Side-chain swaps in a minibinder against a Marinimicrobia beta-propeller

The site on this six-bladed beta-propeller from Candidatus Marinimicrobia mixes aromatic side chains with polar groups along its strands and loops. A binder must cover the nonpolar surface while replacing the hydrogen bonds that the polar groups would otherwise make with water. All structures and outcomes here are computed predictions, not laboratory measurements.

Target sequence: METDSTGKIFVLDGLNRKVKIFSPELAFLSSFGTYDRTPGSFGFPKGITVSRDGFIFVSDAAFGNIQIFTQQGALLYFFGQTGWEQGEFILPTALSFDNEDRLYVVDQYNNRIQVFQYYAQP

Starting 68-residue binder: QRRPNEPYMLTISAEDAAKMSERQLLEWAKRETGLSGDVAILLNYYVDKKGERKVKVTVQPYDPAEAQ

Each design was made from the current lead and compared with it.

1. Swapping Tyr62 to Phe, in the binder's C-terminal loop, gave a poorer predicted binder. Tyrosine had hydrogen-bonded to target Asp53. Phenylalanine still lay against target Phe55 and Ala120 but lost Asp53 and Gln121, suggesting that the hydroxyl helped anchor the ring. The starting design remained the lead.

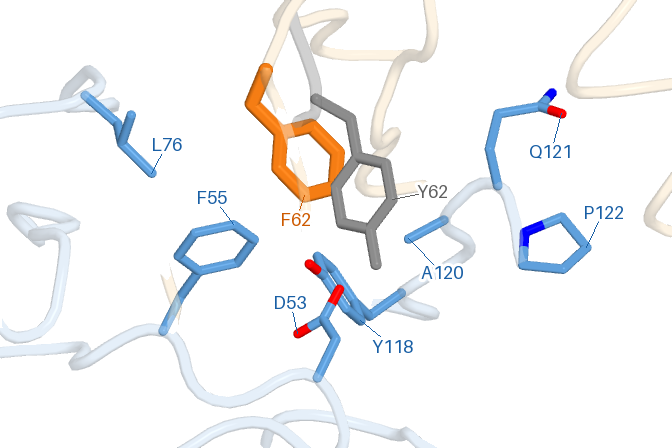
Tyr62 to Phe near target Asp53, Phe55, Ala120 and Gln121, with the old side chain gray, the new one orange and target residues blue. These views use one predicted model apiece and draw its polar contacts as dashes; the text goes by what most predictions agree on, which may be fewer bonds.

2. Thr58 to Ile in strand 3, with Glu66 to Asp in the C-terminal loop, ranked higher and became the current lead. Threonine had only grazed target Phe79, whereas the more hydrophobic isoleucine packed against both Phe79 and Phe116. The shorter aspartate retained target Phe55 and Thr70 and added Leu76. Either swap could have supplied the gain.

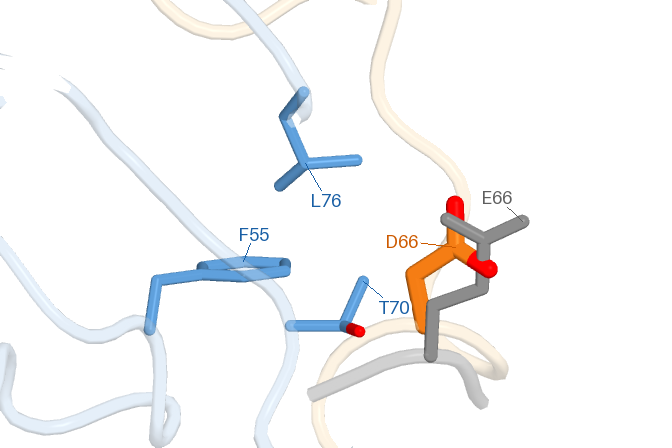
Glu66 to Asp beside target Phe55, Thr70 and Leu76.

3. With Asn44 to Ser in strand 2, the modelled interaction got weaker. Asparagine had hydrogen-bonded to the backbone of target Val115. Serine stayed against target Phe116 but bonded to Gln86 instead, apparently an inadequate substitute for what the longer amide provided.

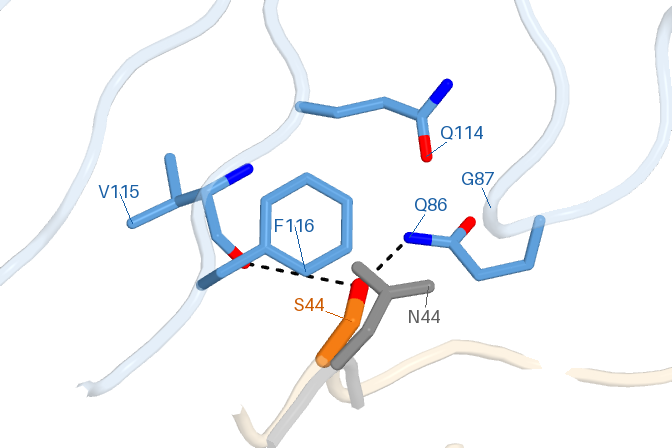
Asn44 to Ser near target Gln86, Val115 and Phe116.

4. Pro7 to Ala in strand 1 produced a better predicted binder and was carried forward. Proline had rested against target Phe78, while alanine formed a backbone hydrogen bond with it. Proline lacks a backbone NH, so restoring one probably improved strand pairing enough to outweigh contacts lost at binder Asn5 and Lys56.

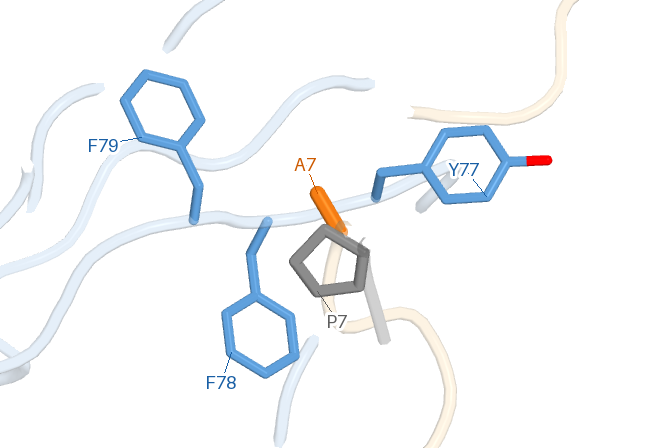
Pro7 to Ala alongside target Tyr77, Phe78 and Phe79.

5. Val39 to Ala and Ile41 to Leu, both in strand 2, together ranked lower. Alanine lost valine's hydrogen bonds and most of its contact with target Gln121. Leucine kept the backbone bond to target Tyr119 but no longer packed against it. Both swaps removed beta-branched residues, which favor strands, and their effects were not separated.

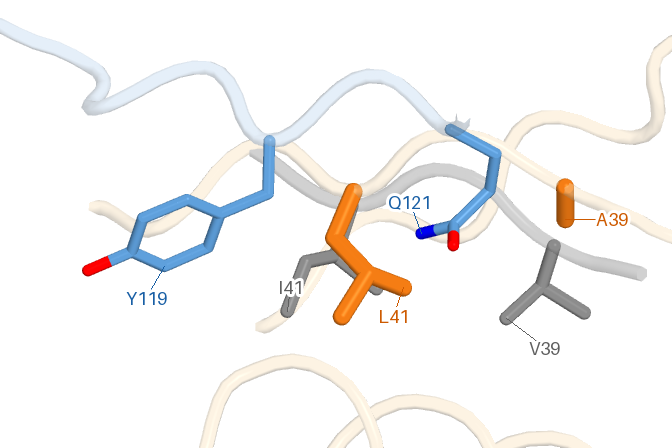
Val39 to Ala and Ile41 to Leu near target Tyr119 and Gln121.

6. Asn44 to Asp weakened the modelled interaction. Aspartate touched target Gln86 and Phe116, but the bond to the Val115 backbone disappeared. The two side chains are similar in shape, so the likely cause was exchanging an amide, which can donate hydrogen bonds, for a charged acceptor.

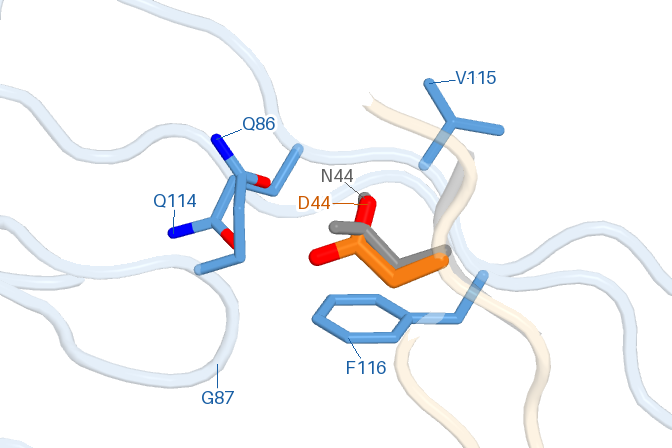
Asn44 to Asp near target Gln86, Val115 and Phe116.

7. Combining Asn44 to Asp with Asp66 to Ala gave a much poorer predicted binder. Position 44 again lost target Val115, and alanine only brushed the Phe55 and Thr70 that aspartate had packed against, losing Leu76 entirely. The larger drop than in design 6 suggested that the side chain at 66 contributed, at least alongside Asp44.

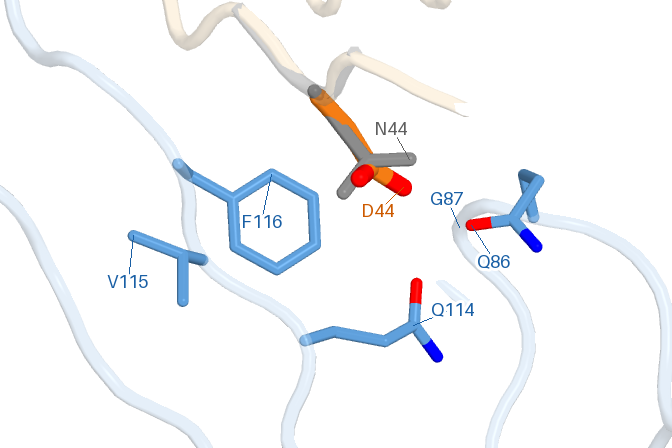
Asn44 to Asp with target Gln114, Val115 and Phe116.

8. Leu43 to Met in strand 2 left the ranking essentially unchanged, and the lead kept leucine. Methionine preserved the backbone bond to target Gln117 and the packing against Tyr119, consistent with either flexible hydrophobic side chain serving here. Binder Val39 lost its backbone pairing with target Gln121 at no evident cost.

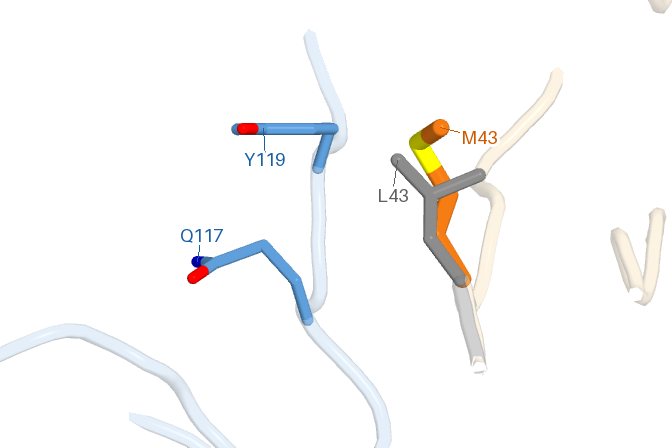
Leu43 to Met beside target Gln117 and Tyr119.

9. Leu42 to Ile in strand 2, with Pro61 to Trp in strand 3, ranked far lower. Isoleucine retained target Phe79, Phe116 and Tyr118 and added Tyr77, while tryptophan lost proline's contact with Tyr77 and found no stable partner. The binder shifted, and its Arg3 and Asn5 lost contacts with target Phe78. Branching at 42 or bulk at 61 may have disturbed the fit.

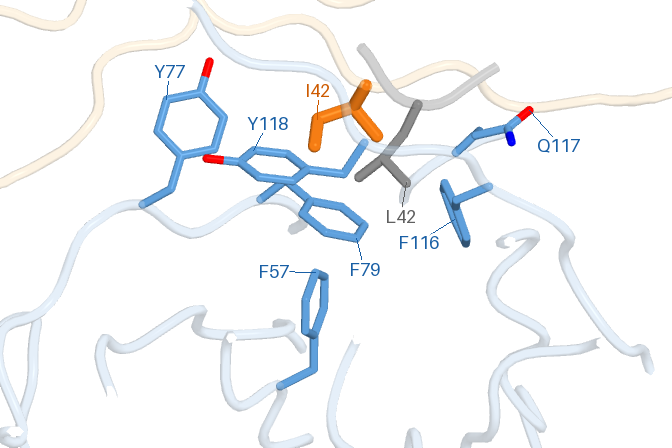
Leu42 to Ile among target Tyr77, Phe79, Phe116 and Tyr118.

10. Arg3 to Met in the N-terminal loop and Glu22 to Met in helix 2 made no appreciable difference to the ranking and were not kept. As before, position 3 lay against target Phe78 and position 22 against Tyr119. These contacts seemingly did not require charged side chains.

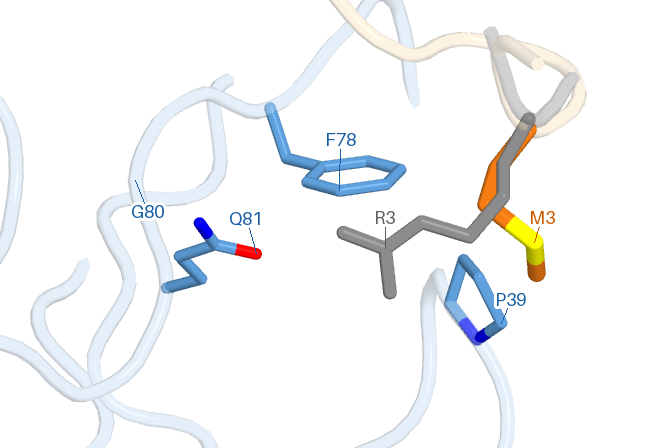
Arg3 to Met near target Phe78, Gly80 and Gln81.

11. After Leu42 to Glu and Leu43 to Asp, the modelled interaction became much weaker. No reliable binding arrangement emerged, so new contacts could not be assigned. The leucines had covered target Phe79, Phe116, Tyr118 and Tyr119, and burying two carboxylates against those rings would probably carry a heavy cost in lost hydration.

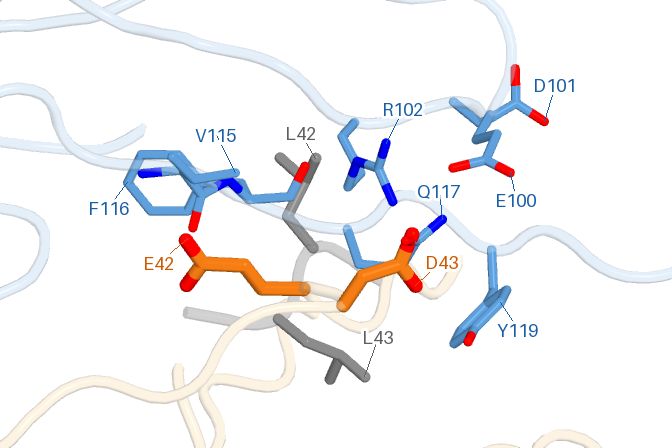
Leu42 to Glu and Leu43 to Asp, overlaid on the earlier design's pose, near target Phe116, Gln117 and Tyr119.

12. Leu42 to Val alone made a far poorer predicted binder. The shorter valine touched only target Phe116, giving up Phe79 and Tyr118. Leucine's reach apparently mattered, although isoleucine had reached all three rings in design 9, so shape may also have counted.

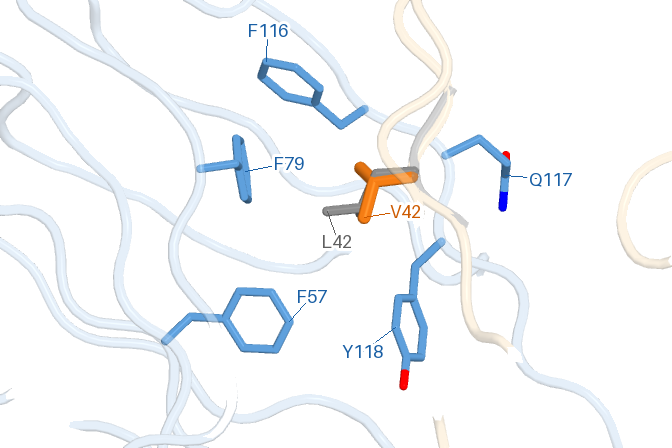
Leu42 to Val among target Phe79, Phe116 and Tyr118.

13. Lys56 to Gln in strand 3 ranked about level with the lead and was not adopted. Glutamine kept lysine's contact with target Gln86 and added hydrogen bonds to the Gln86 and Gly87 backbone. Meanwhile, binder Asn44 traded target Val115 for Gln86 and Gln114. The extra bonds brought no net gain, and the Val115 bond itself appeared replaceable when the amide remained.

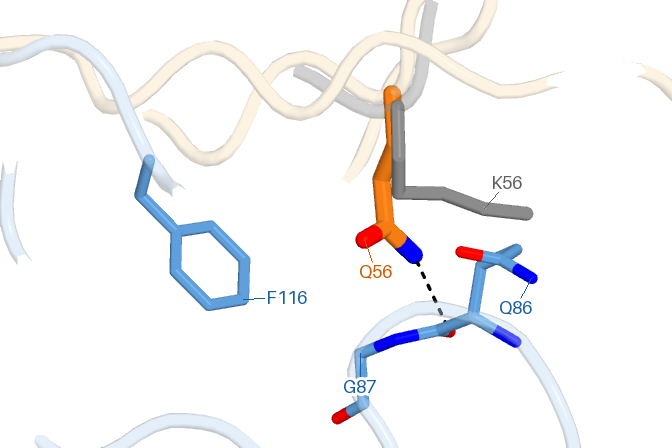
Lys56 to Gln near target Gln86, Gly87 and Phe116.

14. With Pro4 to Ala in the N-terminal loop and Pro61 to Ala in strand 3, predicted binding held steady, and the lead stood. Position 4 barely met target Phe78 in either form, and Ala61 lost the contact with Tyr77. Losing that contact was therefore unlikely, by itself, to explain design 9.

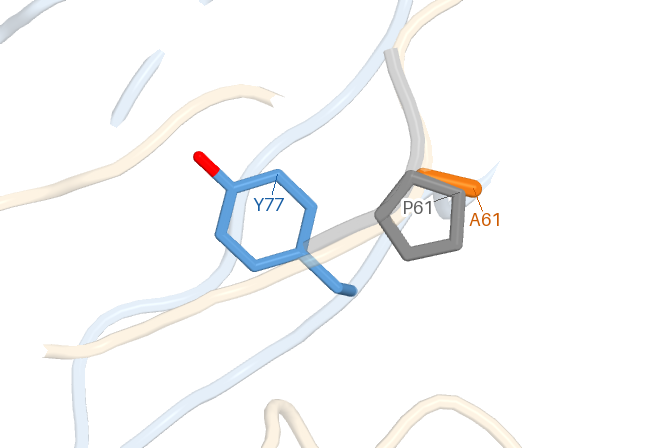
Pro61 to Ala beside target Tyr77.

15. Glu22 to Leu with Asn44 to Asp ranked far lower. Leucine still met target Tyr119, aspartate again lacked the Val115 bond, and binder Leu26, Asp38 and Val39 lost contacts with target Gln121. The drop exceeded that for Asp44 alone, implicating Leu22 in this combination. The contacts did not clearly explain why, since design 10 had tolerated methionine and similar losses.

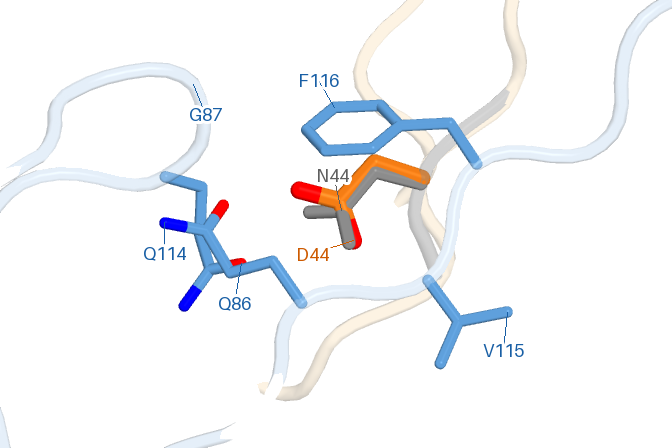
Asn44 to Asp near target Gly87, Val115 and Phe116.

16. Ala40 to Leu in strand 2, with Tyr62 to Phe, greatly weakened the modelled interaction. Leucine kept target Ala120 but exchanged Tyr118 for Phe55, which binder Asp66 no longer touched. Phe62 again lacked the bond to target Asp53. Crowding by leucine may have added to the loss seen in design 1, though it was not tested alone.

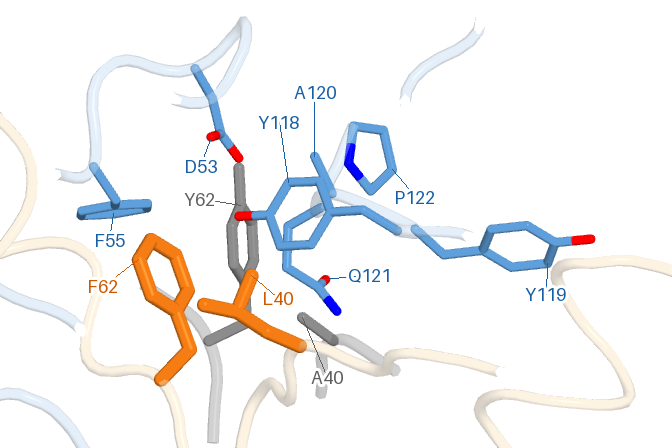
Ala40 to Leu and Tyr62 to Phe near target Asp53, Phe55, Tyr118 and Ala120.

Design 4 was the best overall. Carrying Pro7 to Ala, Thr58 to Ile and Glu66 to Asp, it ranked far above the start and had a confidently predicted interface.

Final sequence: QRRPNEAYMLTISAEDAAKMSERQLLEWAKRETGLSGDVAILLNYYVDKKGERKVKVIVQPYDPADAQ

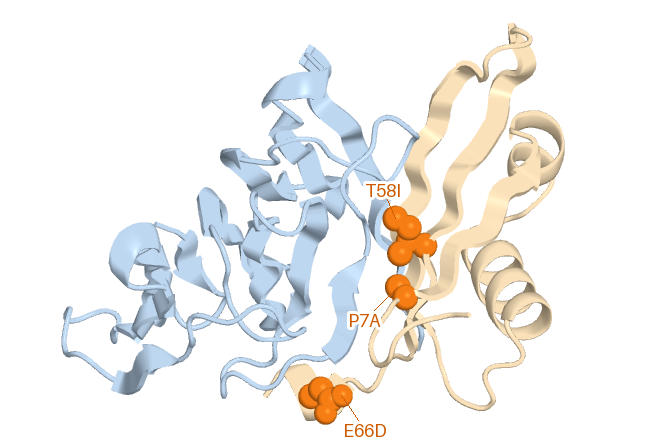
The final complex, with the target pale blue, the binder pale orange and side chains that differ from the start as orange spheres.

The predictions favored a binder that paired its backbone with the target in two places: Val39, Ile41 and Leu43 along target Gln121, Tyr119 and Gln117, and Asn5 and Ala7 at target Phe78. The target's aromatic cluster of Phe79, Phe116 and Tyr118 was best served by leucine at binder position 42, with hydrophobic Ile58 beside it. Position 43 accepted leucine or methionine against target Tyr119. Among polar contacts, the predictions preferred an amide at 44 and a tyrosine hydroxyl at 62 facing target Asp53. Less directly, they supported a small residue at 40, beta-branched residues at 39 and 41, and aspartate over alanine at 66.

The predictions argued against proline at 7, valine at 42, paired acids at 42 and 43, serine or aspartate at 44, and phenylalanine at 62. Leu22, Leu40 and the Ile42 and Trp61 pair were also suspect, though seen only in combinations.